The target is a BON domain-containing protein from Chloroflexota.

Target sequence: MMARGAGPAVEAGIERYEIRIKGLLDERWAGHFEGLDIVHERAGTTRLAGPLADQAALYGVLNRLRDLGITLVSVRTIPADGGQS

Starting nanobody, numbered sequentially along the chain: QVQLVESGGGLVQAGDSLRLACAASGITGSLKYMGWFRQAPGKEREYIARINTGGGSTYYADSVKGRYTISRDNAKNTAYLQMNSLKPEDTANYYCAASDRYGLVDTEGLYKYWGQGTQVTVSS

Predicted complex (target, then binder):
């Protein structure tokens, strides 16, 4: 039998990320981040969150932030399914 | 330029479930957030749930977390609020709200568009 058992089923390559930046992201620049949730925070930061296809997509977002002169606060992965823990 | 219409309210017993719908029409492609507020008699309006139209992130107030689920159907421009394990304390007028701007999502002034409200009454 030539069955190639796959390991646990994994949604290939897609991770949800949370990216926090200093400042309130201007509407003029928000189009650079289509597909991400954008929420202003009372501390004067902005949260960008959502799925990115792969690491290249993540670095693409980070490079756009750099090109806009925006200070990065944090980057982390976040749960896809809303809290099975 | 966006109209919101709520439906699904009614009178139910404690422990029951209800599903509210908020249908958006007009120039809906500009919407950034859709959310739900509620106002119980004699109380201030409470921000209870939100869904972001971009990446689909959700928020729930502590008072409803674990019992309510917000979702959306992009093809129909409709947000839903599934309300489970209802309590008499959930009795309120429920308002759908939407914003075409980014901002502080728990602030009523951010939401330019409002439905007329749908009453939910939970007895006993």
């Amino acid at each position: 039998m030539m069955a190639r058992g796959a390991g646990p089923a994994v949604e290939a390559g897609i991770e949800r990320y949370e990216i926090r930046i200093k400042g309130l992201l201007d509407e003029r620049w928000a189009g650079h981040f289509e597909g991400l949730d954008i929420v202003h925070e009372r501390a004067g930061t902005t949260r960008l969150a959502g799925p990115l296809a792969d690491q290249a997509a993540l670095y693409g977002v980070l490079n756009r932030l750099r090109d806009l002169g925006i200070t990065l606060v944090s980057v982390r992965t976040i749960p896809a399914d809303g809290g099975q823990s | 330029q966006v109209q919101l219409v709520e439906s699904g309210g009614g009178l139910v017993q404690a422990g029951d479930s209800l599903r509210l719908a908020c249908a958006a029409s007009g120039i809906t492609g500009s919407l950034k957030y859709m959310g739900w507020f509620r106002q119980a008699p004699g109380k201030e309006r409470e921000y209870i749930a939100r869904i972001n139209t971009g990446g689909g992130s959700t928020y729930y107030a502590d008072s409803v977390k674990g019992r309510y689920t917000i979702s959306r159907d992009n093809a129909k421009n409709t947000a839903y609020l599934q309300m489970n394990s209802l309590k008499p304390e959930d009795t309120a007028n429920y308002y759908c709200a939407a914003s075409d701007r980014y901002g502080l999502v728990d602030t009523e002034g951010l939401y330019k568009y409002w439905g007329q409200g749908t009453q939910v009454t939970v007895s006993s």

All structures and binding outcomes here come from computation, not measurement.

## Mutant 1

Gly55Ile/Tyr59Asn increases predicted affinity over the starting nanobody and becomes the template. In CDR2, the Gly55 backbone hydrogen-bonds to target Arg16, Gly35 and Asp37, whereas Ile55 lies against Gly35, Leu36 and Asp37. Binder Arg50 gains a salt bridge to Asp37, while Gly56 and Ser57 lose backbone bonds to it and Tyr33 leaves target Val39. Position 59 makes no stable contact in either form, so isoleucine's added nonpolar surface is the likelier cause.

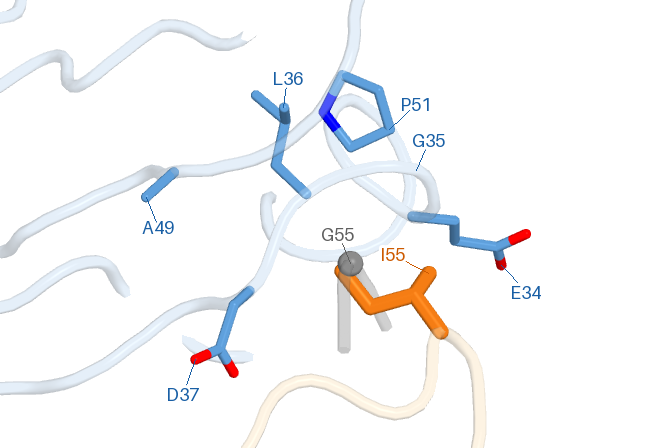
Gly55Ile beside target Gly35, Leu36 and Asp37, with the old side chain gray, the new one orange and target residues blue. Each close-up shows one of several predicted models, with close polar atoms joined by dashes; only those that persist from model to model count as bonds in the text.

## Mutant 2

Gly103Asn/Leu104Tyr is expected to hurt greatly, and the template stands. In CDR3, Gly103 makes a backbone-to-backbone hydrogen bond with target His40, and Leu104 rests against His40, Glu41 and Arg42. The mutant cannot be placed reliably, so its contacts are unknown; added bulk may crowd this close approach.

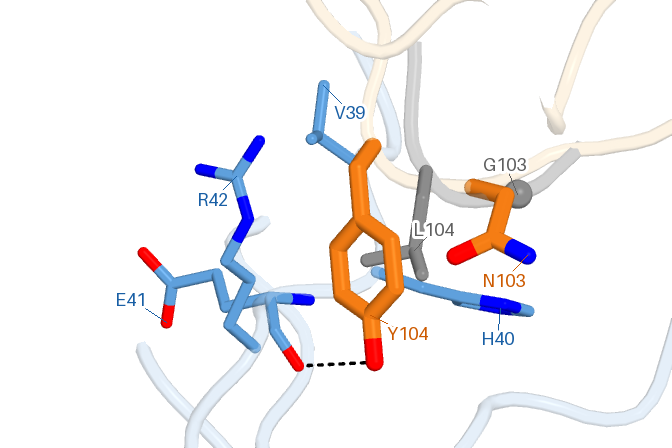
Gly103Asn/Leu104Tyr with target Val39, His40, Glu41 and Arg42.

## Mutant 3

Tyr33Val/Leu104Trp lowers predicted affinity sharply and is dropped. Tyr33 in CDR1 hydrogen-bonds to the backbone of target Ile38, which valine's side chain cannot do. Tryptophan may also be too large for leucine's place beside target His40, though no dependable model separates these explanations.

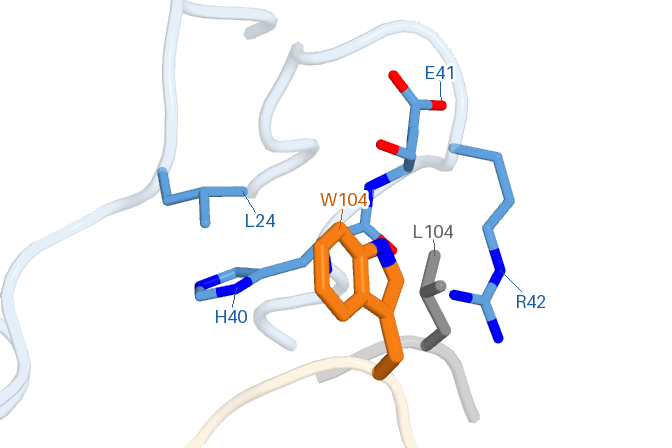
Leu104Trp near target His40, Glu41 and Arg42.

## Mutant 4

Tyr102Glu/Gly103Asp is expected to be a much weaker binder and is discarded. Tyr102 in CDR3 covers target Ala30 and Ile38, and its backbone bonds to Glu27. The new binding geometry is uncertain, but acidic side chains plausibly suit neither that nonpolar patch nor the nearby glutamate.

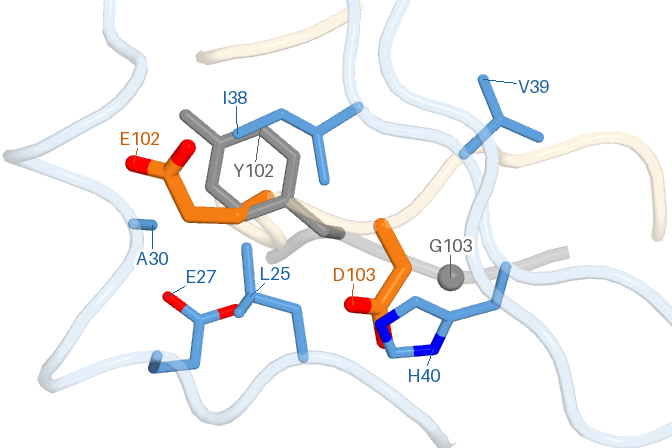
Tyr102Glu/Gly103Asp laid onto the template's pose, near target Glu27, Ala30, Ile38 and His40.

## Mutant 5

With Ile55Gly/Leu104Ile, predicted affinity decreases, and the template is kept. The restored Gly55 has no lasting target contact, while Ile104 retains leucine's contacts with target His40, Glu41 and Arg42. Binder Tyr102 gains packing against Glu27, and Thr107 loses a hydrogen bond to Arg42. The loss of Ile55 packing is a likely cause, though it is not isolated.

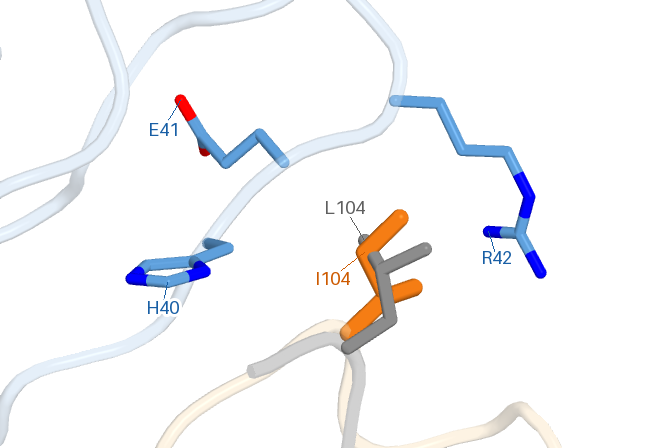
Leu104Ile beside target His40, Glu41 and Arg42.

## Mutant 6

Tyr33Phe/Tyr102Leu is expected to help and becomes the template. Without the hydroxyl, Phe33 gives up the bond to target Ile38 and settles against Val39. Leu102 keeps the backbone bond to target Glu27 and the Ile38 contact, exchanging Ala30 for packing with Glu27 and His40. Binder Arg101 also meets Glu27. A better nonpolar fit along the target's strand may explain the gain, but neither mutation can be credited alone.

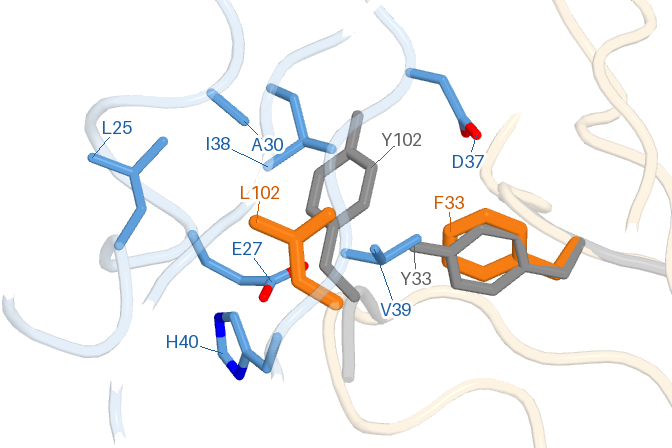
Tyr33Phe/Tyr102Leu with target Glu27, Ala30, Ile38, Val39 and His40.

## Mutant 7

Asn52Tyr/Ile55Pro causes a large drop in predicted affinity and is not retained. Asn52 in CDR2 hydrogen-bonds to target Asp37, which Ile55 also touches. No reliable complex emerges. Tyrosine may be too long to reproduce the bond, and proline may distort the loop.

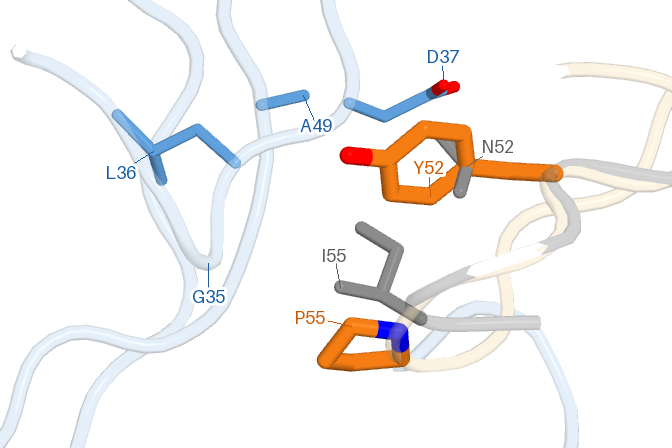
Asn52Tyr/Ile55Pro laid onto the template's pose, near target Gly35, Leu36 and Asp37.

## Mutant 8

Ser57Asp/Thr107Gly is expected to hurt badly, leaving the template unchanged. Ser57 in CDR2 sits against target Asp37, while Thr107 in CDR3 only grazes Arg42. The mutant's placement is unresolved, but Asp57 would bring like charges together, and glycine could loosen CDR3.

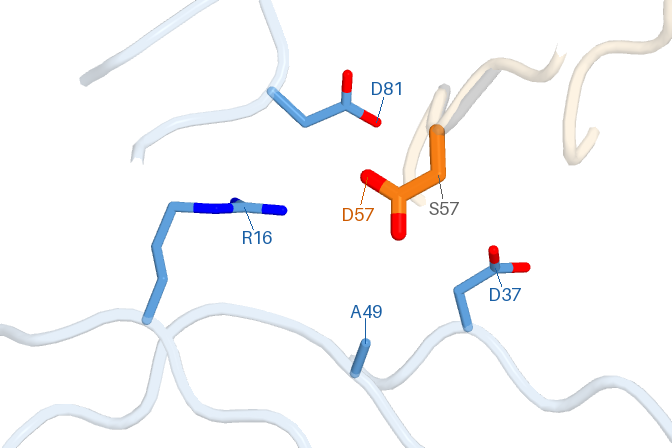
Ser57Asp laid onto the template's pose, near target Arg16 and Asp37.

## Mutant 9

Predicted affinity falls steeply for Ser57Lys/Asp106Tyr, which is set aside. Tyrosine cannot keep the salt bridge from CDR3 Asp106 to target Arg42. Lysine complements target Asp37 in charge, but may not fit serine's space beside it. With no trustworthy model, either could be responsible.

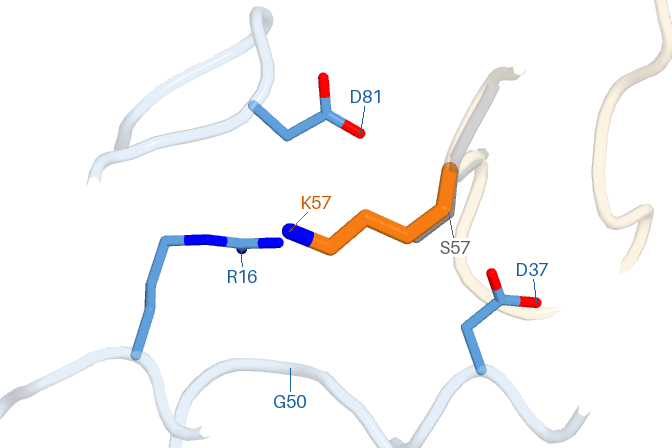
Ser57Lys laid onto the template's pose, near target Arg16 and Asp37.

## Mutant 10

Asn52Leu/Ser57His is expected to bind far more weakly and is not carried forward. Both original residues meet target Asp37. Leucine cannot supply asparagine's hydrogen bond, and histidine is much larger than serine. The complex is uncertain, but the mutants so far suggest that small, neutral polar residues suit these positions.

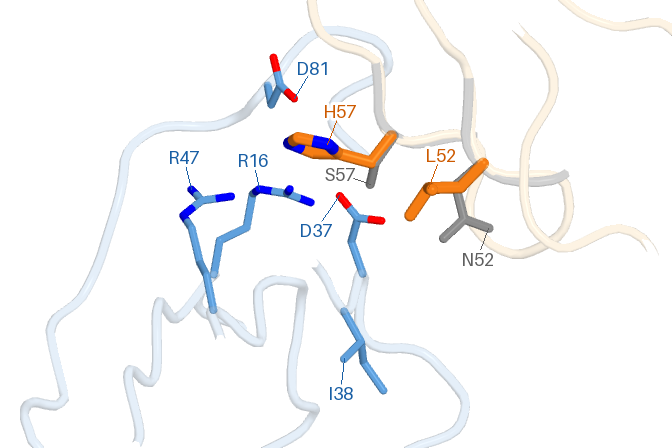
Asn52Leu/Ser57His laid onto the template's pose, near target Arg16, Asp37 and Ile38.

## Mutant 11

Phe33Leu/Asp100Ser strongly decreases predicted affinity, so the template stays. Phe33 lies against target Val39, and Asp100 in CDR3 only brushes Glu27. The mutant has no dependable placement. Since valine at position 33 also accompanies a large loss, an aromatic ring may matter there, although Asp100 could instead be supporting the loop's shape.

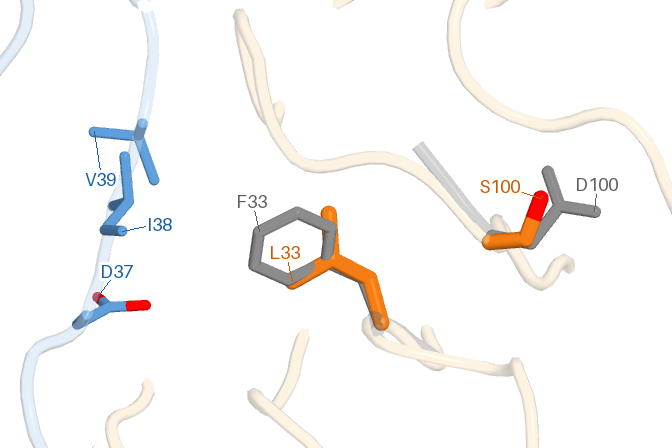
Phe33Leu/Asp100Ser laid onto the template's pose, near target Asp37, Ile38 and Val39.

## Mutant 12

Arg50Asn/Asp106Glu is expected to hurt severely and is rejected. Arg50 in CDR2 forms a salt bridge with target Asp37, as Asp106 does with target Arg42. Asparagine removes the positive charge, while glutamate keeps the negative one but extends it. Either could disrupt the pairing; the model is too uncertain to say which.

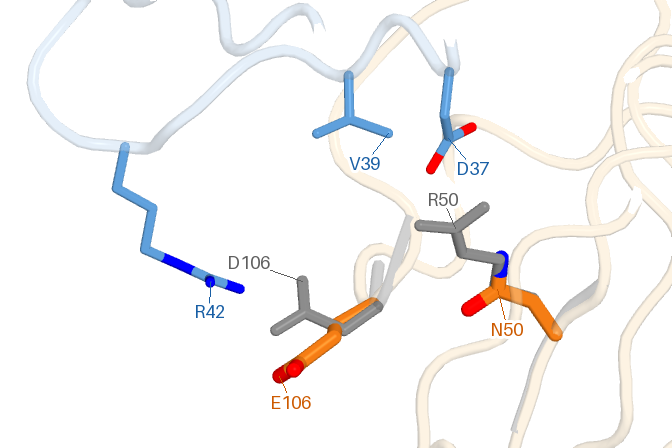
Arg50Asn/Asp106Glu laid onto the template's pose, near target Asp37, Val39 and Arg42.

## Mutant 13

For Leu102Asn/Leu104Ser, predicted affinity decreases greatly, and the template is retained. Leu102 contacts target Glu27, Ile38 and His40, and Leu104 contacts His40, Glu41 and Arg42. The mutant cannot be positioned with confidence, but its polar replacements probably offer too little nonpolar surface around His40.

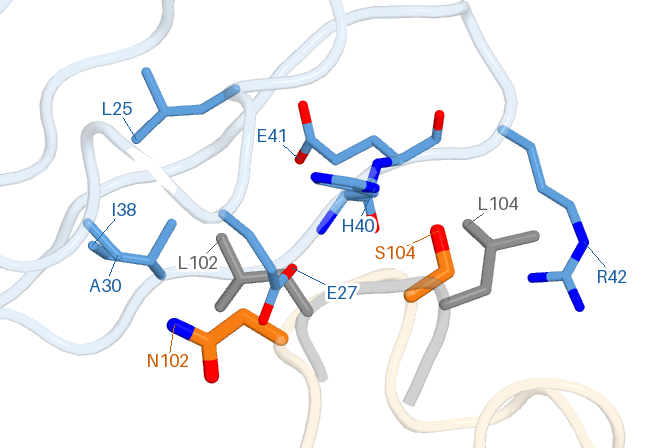
Leu102Asn/Leu104Ser laid onto the template's pose, near target Glu27, Ile38, His40 and Arg42.

## Mutant 14

Thr58Tyr/Leu104Ile is expected to be a stronger binder and becomes the template. Thr58 in CDR2 has no stable target contact, whereas the longer tyrosine just reaches target Asp81, Gly83 and Gln84. Ile104 preserves the contacts with His40, Glu41 and Arg42, and binder Arg101 loses its packing against Glu27. These small changes do not clearly explain the gain. Leu104Ile also appears in mutant 5, so its own effect remains unresolved.

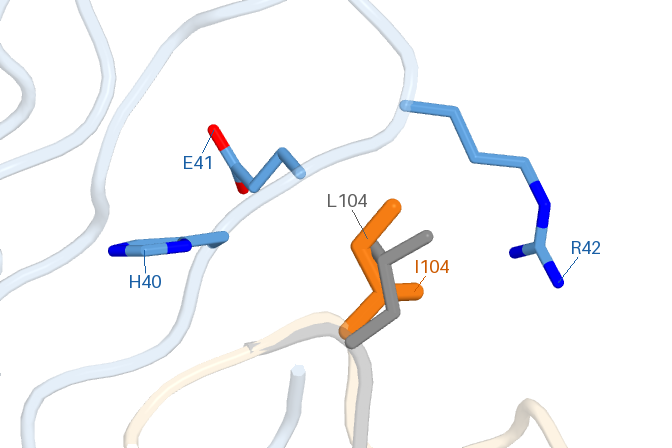
Leu104Ile with target His40, Glu41 and Arg42.

## Mutant 15

Arg50Asn/Asp106Glu, now made on the updated template, again lowers predicted affinity sharply and is dropped. The template still has salt bridges to target Asp37 and Arg42, and the mutant again yields no reliable complex. Tyr58 and Ile104 apparently cannot compensate for altering these charge pairs.

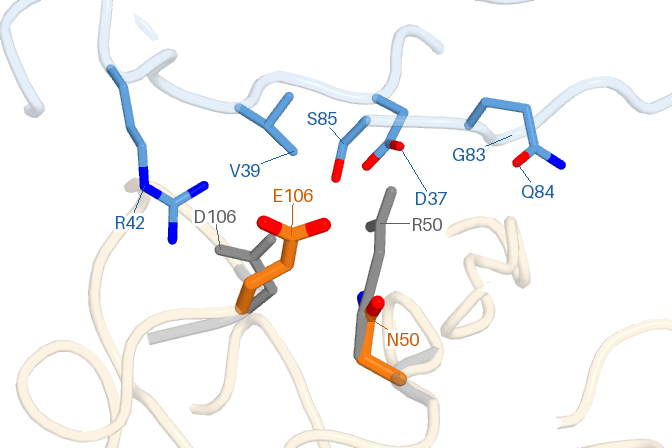
Arg50Asn/Asp106Glu laid onto the template's pose, near target Asp37, Arg42 and Gln84.

## Mutant 16

Arg101Tyr/Leu102Arg is expected to hurt greatly and is not adopted. In CDR3, Arg101 is only marginally in contact with target Glu27, while Leu102 sits among Glu27, Ile38 and His40. The new contacts are unknown. Arginine could in principle pair with Glu27, but its charge may be unwelcome against Ile38, as with the other polar substitutions at position 102.

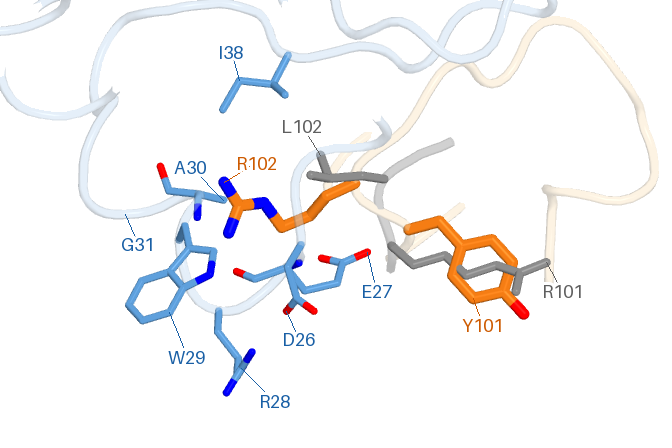
Arg101Tyr/Leu102Arg laid onto the template's pose, near target Glu27, Ala30 and Ile38.

## Overall design and target preferences

The best design is mutant 14, which carries Tyr33Phe/Gly55Ile/Thr58Tyr/Tyr59Asn/Tyr102Leu/Leu104Ile. Its interface is modelled with confidence, and its predicted affinity is far higher than that of the starting nanobody.

Final sequence: QVQLVESGGGLVQAGDSLRLACAASGITGSLKFMGWFRQAPGKEREYIARINTGIGSYNYADSVKGRYTISRDNAKNTAYLQMNSLKPEDTANYYCAASDRLGIVDTEGLYKYWGQGTQVTVSS

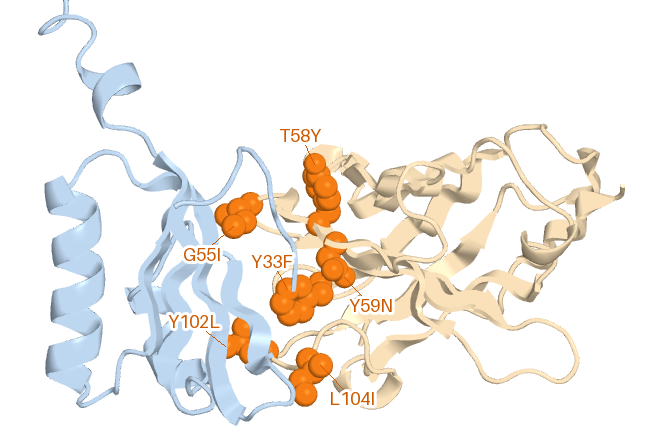
The final complex, with the target pale blue, the binder pale orange and side chains that differ from the start as orange spheres.

The predictions favor a binder that follows the target's strand from Asp37 to Glu41, with a salt bridge near each end: binder Arg50 to Asp37, and binder Asp106 to Arg42. Around target Asp37, they favor a hydrogen-bonding Asn52, a small Ser57 and a nonpolar Ile55. Target Val39 is covered by an aromatic Phe33 and by Val105. Medium-sized aliphatic residues suit binder positions 102 and 104, on either side of Gly103 and its backbone bond to target His40. At the periphery, Tyr58 and framework Lys65 reach target Gln84, the lysine through a hydrogen bond.

The predictions disfavor altering the salt bridges, replacing Gly103, losing the ring at position 33, and placing bulky residues at 52 or bulky or charged ones at 57. They also disfavor polar or charged replacements for Leu102, and aromatic or small polar residues at 104. Because every mutant changes two positions, these preferences are inferences from paired mutations.